The starting design was a helical minibinder of 79 residues, set against bacterial ribosome-binding factor A.

Target sequence: MRGHKHERIESRLVKEISYLILRSIKDPRIQGVHVVSVKLSPDHHLARVYYSTLNESSDVADVQRGLDSAKGFMRSEIRKTLPLKVIPEIAFFFDPSIREGDRILGILRELDKEKQKPPQP

Starting binder sequence: GFFDDILDFLAILRGTFSPEETRKKAHQMRREALREAIKIMKENPGADPKRKREIHEAATMANLAVLDVLDEADDAEDQ

Structure prediction before any mutation:
Amino acid sequence: MRGHKHERIESRLVKEISYLILRSIKDPRIQGVHVVSVKLSPDHHLARVYYSTLNESSDVADVQRGLDSAKGFMRSEIRKTLPLKVIPEIAFFFDPSIREGDRILGILRELDKEKQKPPQP
Amino acid sequence: GFFDDILDFLAILRGTFSPEETRKKAHQMRREALREAIKIMKENPGADPKRKREIHEAATMANLAVLDVLDEADDAEDQ
């Protein structure tokens, strides 16, 4: 029960924050920000929001500053739209893992060469 | 295109797989949708701001649709 409720709040936060970034925040520094995941602290007081940028030329430091400047607005909107007992503080973290996915796939293919291919279902 | 294909596959997921398998496939689809959006942006460096916004919106809406499927899978297990 706790895990599903916790994950549901995280999912709702991804949806609301993504919507706010797309539709409600006009700061040009955060154009193309995509929310990858939200990790909510066990006490629900902090939401760690992991993001990527669709445009590889974006200055991540500048994007980060834009997101940080929008924290208060986002928290206020979340209070209005989500029925949360505790409204978390928001912290944004850049997630490079999607841009490095091709590198990860290459590592996995090398590991496959070293091991027999797993049985197919 | 690719994002429309995601939406079609989500409809199939809702009717075909167990909640656990649905969650696994949905998480994979979120990653692939983001990767495809990055690829499209990279392949269209001269796209005007409206086109870039359309790509961002399509990727966002696909991600939100996948999250709806995850919530539905969680609801089914809570029953």

The binder met the target with its second and third helices. Helix 2 laid Leu34, Ala37, Ile38 and Met41 over a patch formed by target His34, Leu54 and Ile98. Helix 3 ran past target Leu22, Lys15 and Arg8, offering acidic side chains to the basic ones. Nothing was tested at the bench, so all structures and effects on binding are a model's predictions. Each candidate was made from, and compared with, the best design so far, called the template.

## Candidate 1: R31A

The binder received R31A, and the predicted outcome for binding was essentially no change. Arg31 in helix 2 had only grazed target Ile98, and alanine made no lasting contact, so there was apparently little to lose. The mutation was not kept.

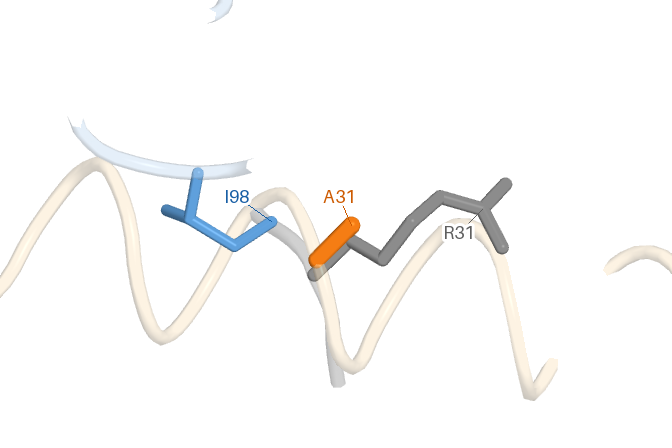
R31A beside target Ile98, with the old side chain in gray, the new one in orange and the target's residues in blue. Here and below, any dashes link polar atoms that lie close in one sampled model; only those that persist from model to model count as bonds in the text.

## Candidate 2: D78N

The model suggested that D78N left affinity about where it was. At the end of helix 3, a salt bridge to target Arg8 gave way to a hydrogen bond with target His4. Binder Asp71 picked up Arg8, perhaps compensating. The template stayed unchanged.

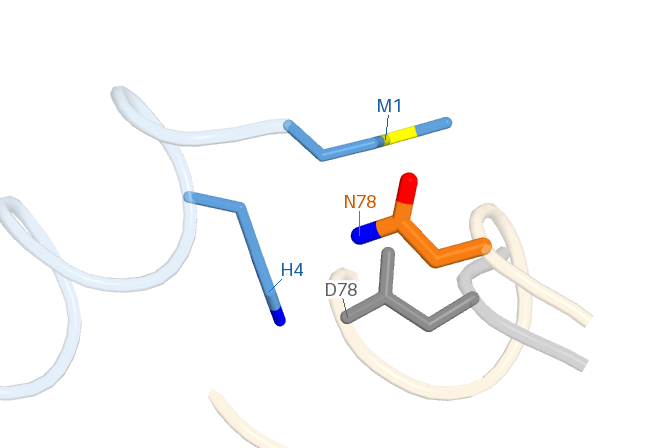
D78N near target Met1 and His4, with the old binder laid onto the new pose.

## Candidate 3: R23V/R30L/L64T

The R23V/R30L/L64T variant's computed affinity fell sharply. In the template, binder Arg23 had brushed target His4, Arg30 had hydrogen-bonded to the backbone of target Val36, and Leu64 had rested on target Lys15. A leucine side chain cannot donate that hydrogen bond, but the candidate could not be placed reliably, leaving the cause uncertain. It was discarded.

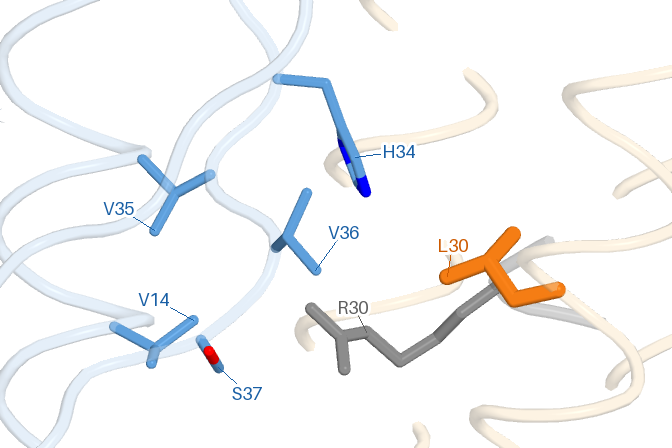
R30L among target Val14, His34, Val35, Val36 and Ser37.

## Candidate 4: F9R

Following F9R, the binder was expected to hold the target more tightly. Neither residue at this helix 1 position made a steady target contact, so direct contacts did not explain the gain. Elsewhere, binder Arg35 settled on target Ile98, Asp71 met target Arg8, and Asn63 hydrogen-bonded to the backbone of target Val35. This candidate became the template.

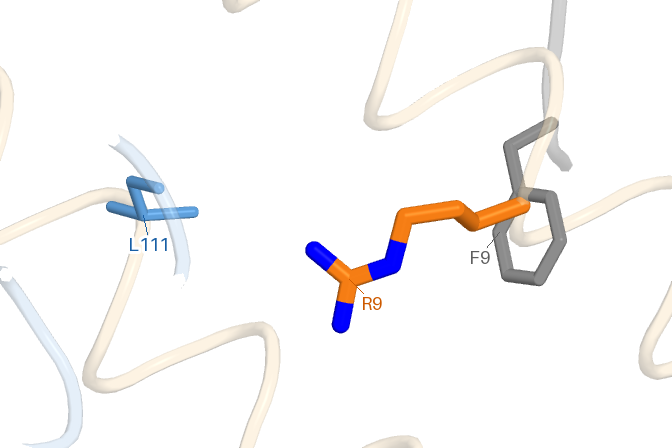
F9R shown with target Leu111.

## Candidate 5: I38K/D74Y

The mutations I38K/D74Y were introduced, and the predicted result was improved binding. Lys38 kept the isoleucine's packing against target Leu54 and Ile98 and added a hydrogen bond to target Ser52, as suits a hydrocarbon chain with a polar tip. In helix 3, Tyr74 removed a negative charge beside target Glu7 and lay against target His4, Glu7 and Arg8. Either mutation could have been responsible, and both were carried forward.

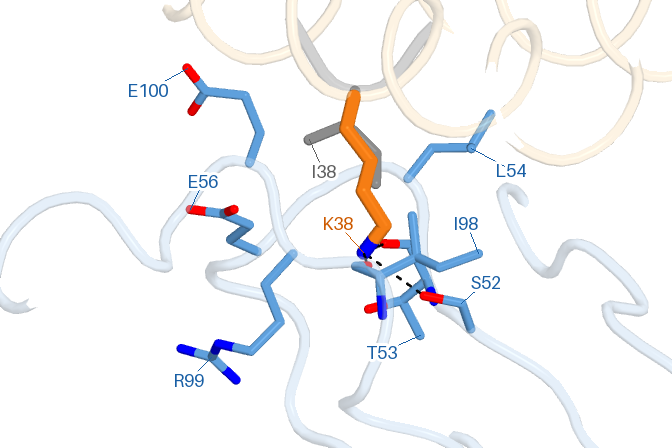
I38K among target Ser52, Leu54, Glu56 and Ile98.

## Candidate 6: L64E

According to the model, L64E left affinity lower than before. Leu64 in helix 3 had packed against target Lys15, whereas glutamate only skimmed target Lys15 and Tyr19. No salt bridge formed, suggesting that this position served the lysine's hydrocarbon stem more than its charge. Leucine was retained.

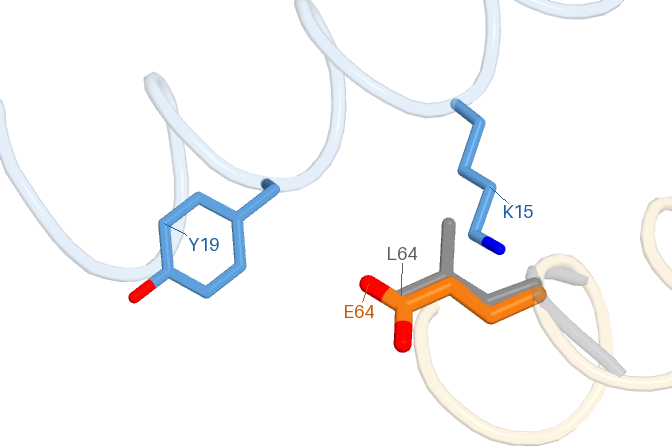
L64E near target Lys15 and Tyr19, with the old binder laid onto the new pose.

## Candidate 7: K38N/M41W

For K38N/M41W, predicted affinity decreased greatly. The shorter Asn38 lost the hydrogen bond to target Ser52 and the packing on target Leu54 and Ile98. Trp41 preserved methionine's contacts with target Leu54 and Asn55 and added a hydrogen bond to the Leu54 backbone. Position 38 therefore seemed the likelier cause, though it was not isolated. The pair was dropped.

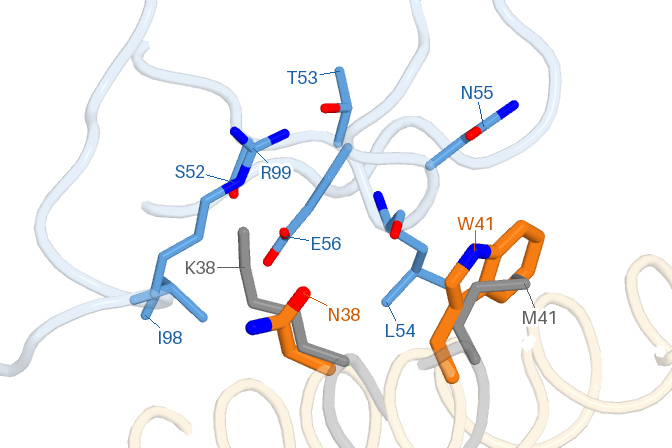
K38N/M41W with target Ser52, Leu54, Asn55 and Ile98.

## Candidate 8: M41D/K42R

After M41D/K42R, the binder was predicted to bind far less tightly. Asp41 still touched target Leu54 but no longer reached target Asn55, while Arg42 met target Glu56 where lysine had lacked a steady partner. A carboxylate against leucine may have been costly, since it sheds water without gaining a polar partner. The template stood.

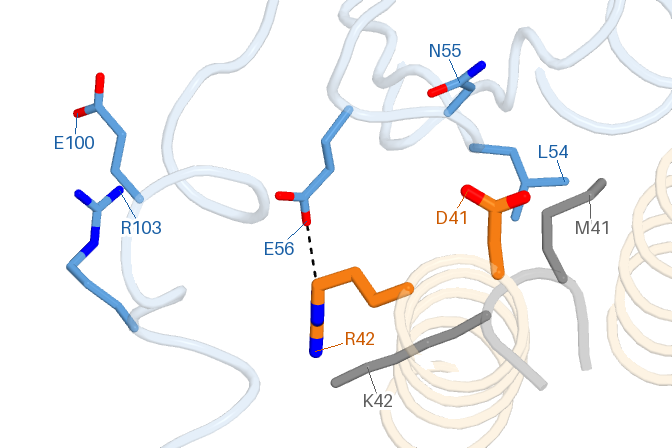
M41D/K42R with target Leu54, Asn55, Glu56 and Glu100.

## Candidate 9: K38V/L67V

The binder was given K38V/L67V, and the computed outcome was a steep decline. Val38 held on to target Leu54 but lost target Ser52 and Ile98. In helix 3, Val67 kept target Lys15 while exchanging target Val14 for Ser11. Valine plausibly lacked the reach needed at one or both sites, and neither mutation was kept.

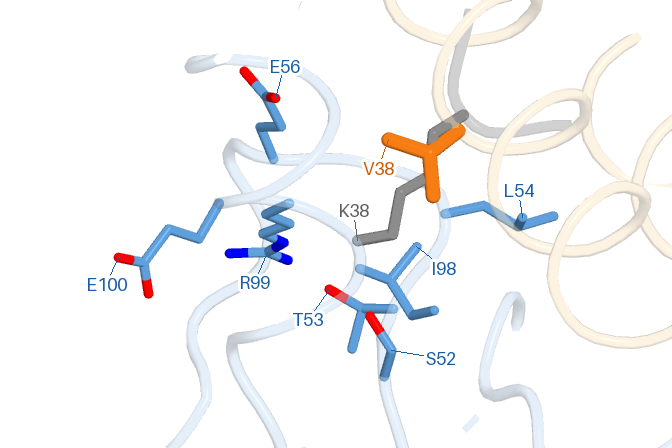
K38V among target Ser52, Leu54, Glu56 and Ile98.

## Candidate 10: R23N/R31Q/L67S

Modelling indicated that R23N/R31Q/L67S lowered affinity. Binder position 23 stayed peripheral, and Gln31 lay on target Ile98 as arginine had. Ser67 hydrogen-bonded to target Ser11 but gave up leucine's packing on target Val14, and binder Arg30 lost its bonds to the target backbone. The new polar contacts apparently did not repay these losses, and the candidate was set aside.

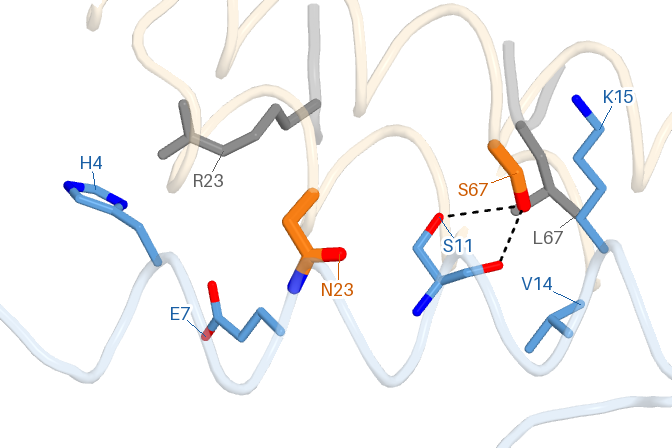
L67S and R23N with target His4, Glu7, Ser11, Val14 and Lys15.

## Candidate 11: R23L/A37L

The modelled affinity of R23L/A37L dropped far below the template's. Leu23 packed against target His4, which arginine had merely brushed, and Leu37 reached target His34 as well as Leu54. However, the binder shifted, parting Lys38 from target Leu54 and Met41 from target Asn55. The space occupied by Ala37 may have been too small for leucine. Both mutations were rejected.

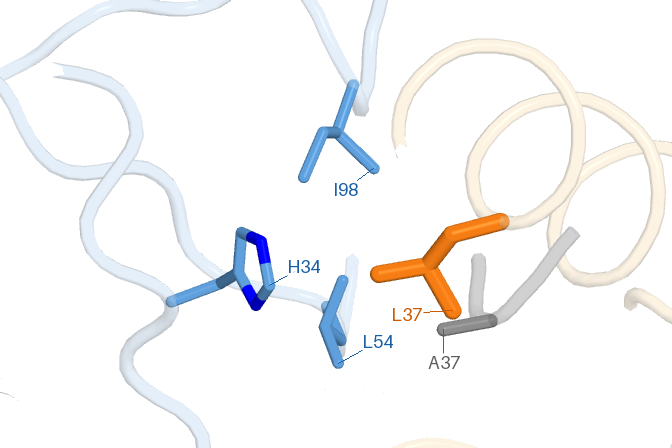
A37L beside target His34, Leu54 and Ile98.

## Candidate 12: R30E/K42D

With R30E/K42D, much weaker binding was expected. Arg30 had hydrogen-bonded to the backbone of target Val35 and Val36, whereas glutamate, which cannot donate such bonds, only grazed target Val14. Asp42 replaced an unengaged lysine and put negative charge near target Glu56. Either charge reversal in helix 2 could have hurt, and neither was adopted.

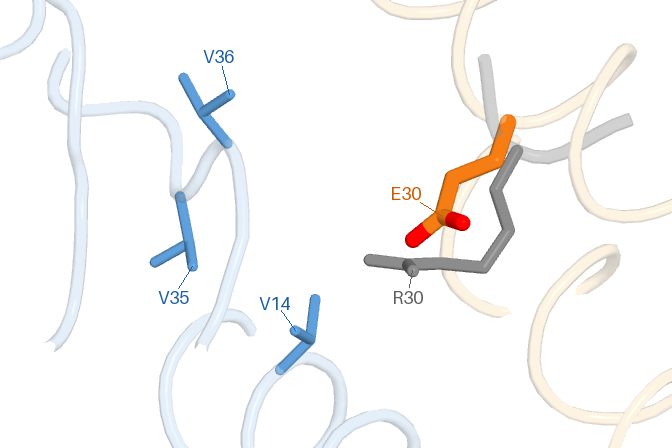
R30E near target Val14, Val35 and Val36.

## Candidate 13: M41W/K42R/R53Y

The mutations M41W/K42R/R53Y were made together, and the predicted outcome was an improvement. The broad ring of Trp41 covered target Gly32 in addition to Leu54 and Asn55. Arg42 formed a salt bridge with target Glu100, and Tyr53 in helix 3 leaned on target Leu22, where arginine had only brushed target Gln31. Binder Lys38 also gained a salt bridge to target Glu56.

The credit could not be divided, and all three entered the template. M41W and K42R had each appeared in a poorly rated candidate, a reminder that a combination's fate need not be that of its members.

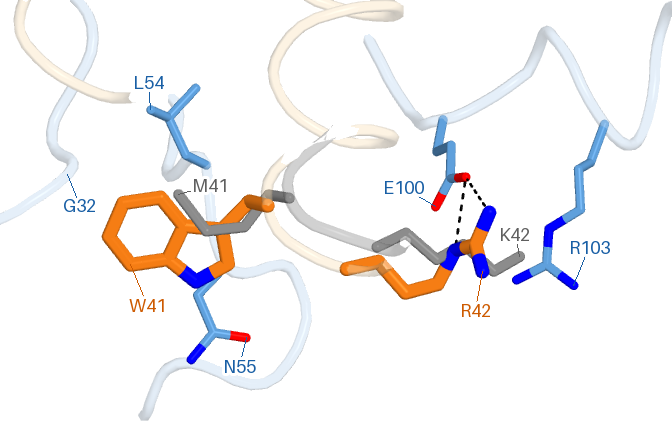
M41W/K42R with target Gly32, Leu54, Asn55 and Glu100.

## Candidate 14: D68N

The model suggested that D68N left affinity much as before. A salt bridge from helix 3 to target Lys15 became a hydrogen bond, which seemed sufficient, perhaps because binder Asp71 also paired with that lysine. The template kept Asp68.

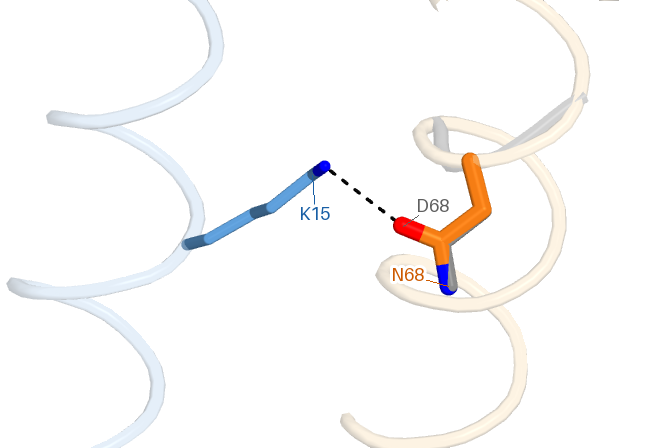
D68N beside target Lys15, with the old binder laid onto the new pose.

## Candidate 15: L64V

The L64V variant's predicted affinity was roughly maintained. Valine preserved the packing on target Lys15 and added target Tyr19, although binder Glu57 lost its salt bridge to target Arg23. Taken with L64E, this suggested that nonpolar character mattered more here than exact size. Leu64 remained.

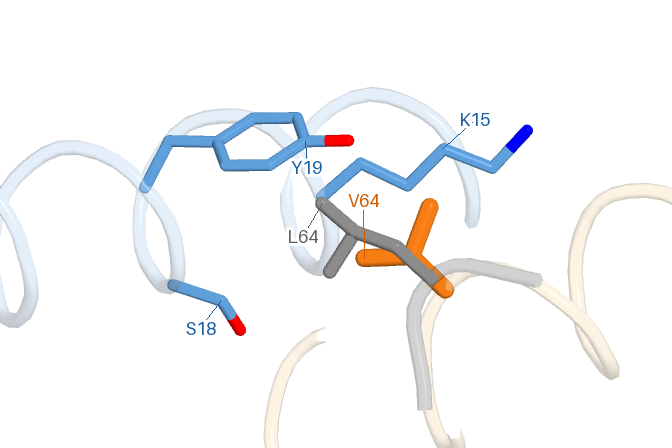
L64V near target Lys15, Ser18 and Tyr19.

## Candidate 16: R23I/K38G

Following R23I/K38G, the binder was expected to bind much less tightly. Ile23 lost only a glancing contact with target His4. Gly38, however, surrendered the hydrogen bonds to target Ser52 and the Ile98 backbone, the salt bridge to target Glu56 and most contact with target Leu54. Glycine also tends to destabilize helices, making it the likelier cause. The template was unchanged.

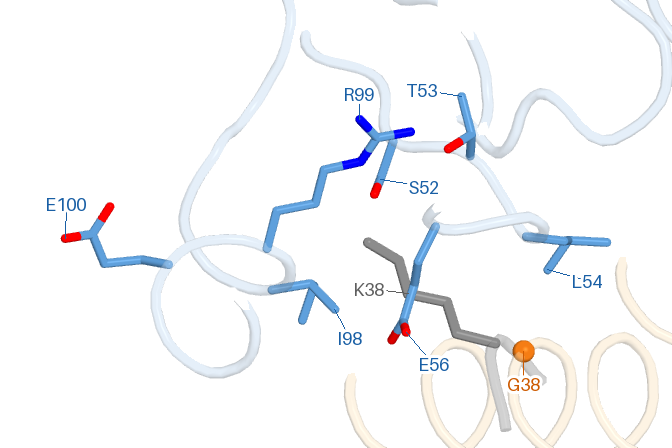
K38G among target Ser52, Leu54, Glu56 and Ile98.

## Candidate 17: L64V/D68N

L64V and D68N were combined, and the computed outcome was no appreciable change. As in the single mutants, Val64 lay against target Lys15 and Tyr19, and Asn68 replaced the salt bridge to Lys15 with a hydrogen bond. The site appeared tolerant, but the pair was not carried forward.

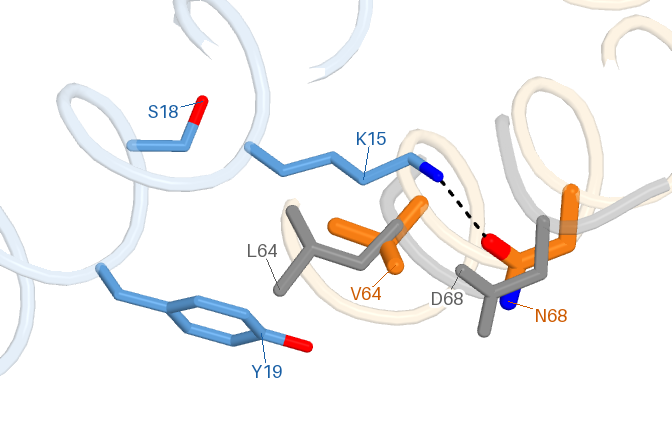
L64V/D68N near target Lys15, Ser18 and Tyr19.

## Candidate 18: K38H/I55L/E57M

In the model, K38H/I55L/E57M left affinity far lower. His38 still bonded to target Ser52 but lacked lysine's salt bridge to target Glu56. Leu55 lost a faint contact with target Leu54, and Met57 stayed on target Leu22 without glutamate's salt bridge to target Arg23. The binder also shifted. The lost charge pairs may have contributed, although others formed elsewhere. The candidate was discarded.

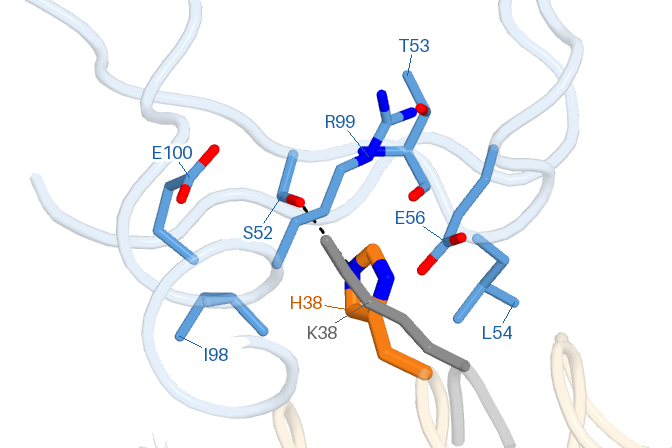
K38H among target Ser52, Leu54, Glu56, Ile98 and Arg99.

## The final design

The best design was candidate 13, carrying F9R/I38K/M41W/K42R/R53Y/D74Y. It was predicted to bind far better than the start, with a confidently modelled interface.

Final binder sequence: GFFDDILDRLAILRGTFSPEETRKKAHQMRREALREAKKIWRENPGADPKRKYEIHEAATMANLAVLDVLDEAYDAEDQ

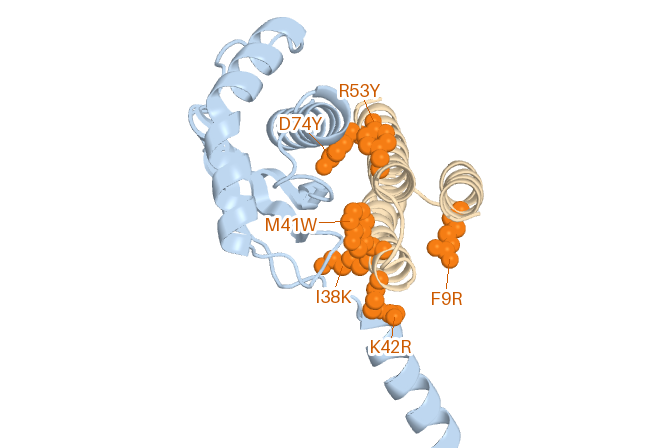
The final complex, with the target in pale blue, the binder in pale orange and side chains that differ from the start as orange spheres.

On binder helix 2, the predictions favored long basic side chains around a nonpolar center. Arg30 bonded to the target backbone, Lys38 combined packing with polar bonds to target Ser52 and Glu56, and Arg42 paired with target Glu100. Among them, Leu34 and Trp41 covered the patch around target His34 and Leu54. On helix 3, they favored aromatic residues at 53 and 74, nonpolar ones at 64 and 67, His56 against the target backbone, and acids facing target Arg8, Lys15 and Arg23, though asparagine served at 68 or 78. Arg9 helped without steady target contact.

The predictions disfavored acids at binder positions 30, 41, 42 and 64, shorter side chains at 38 and 67, and added bulk at 37. Of these warnings, only the one at 64 rested on a single mutation; the rest were inferred from combinations.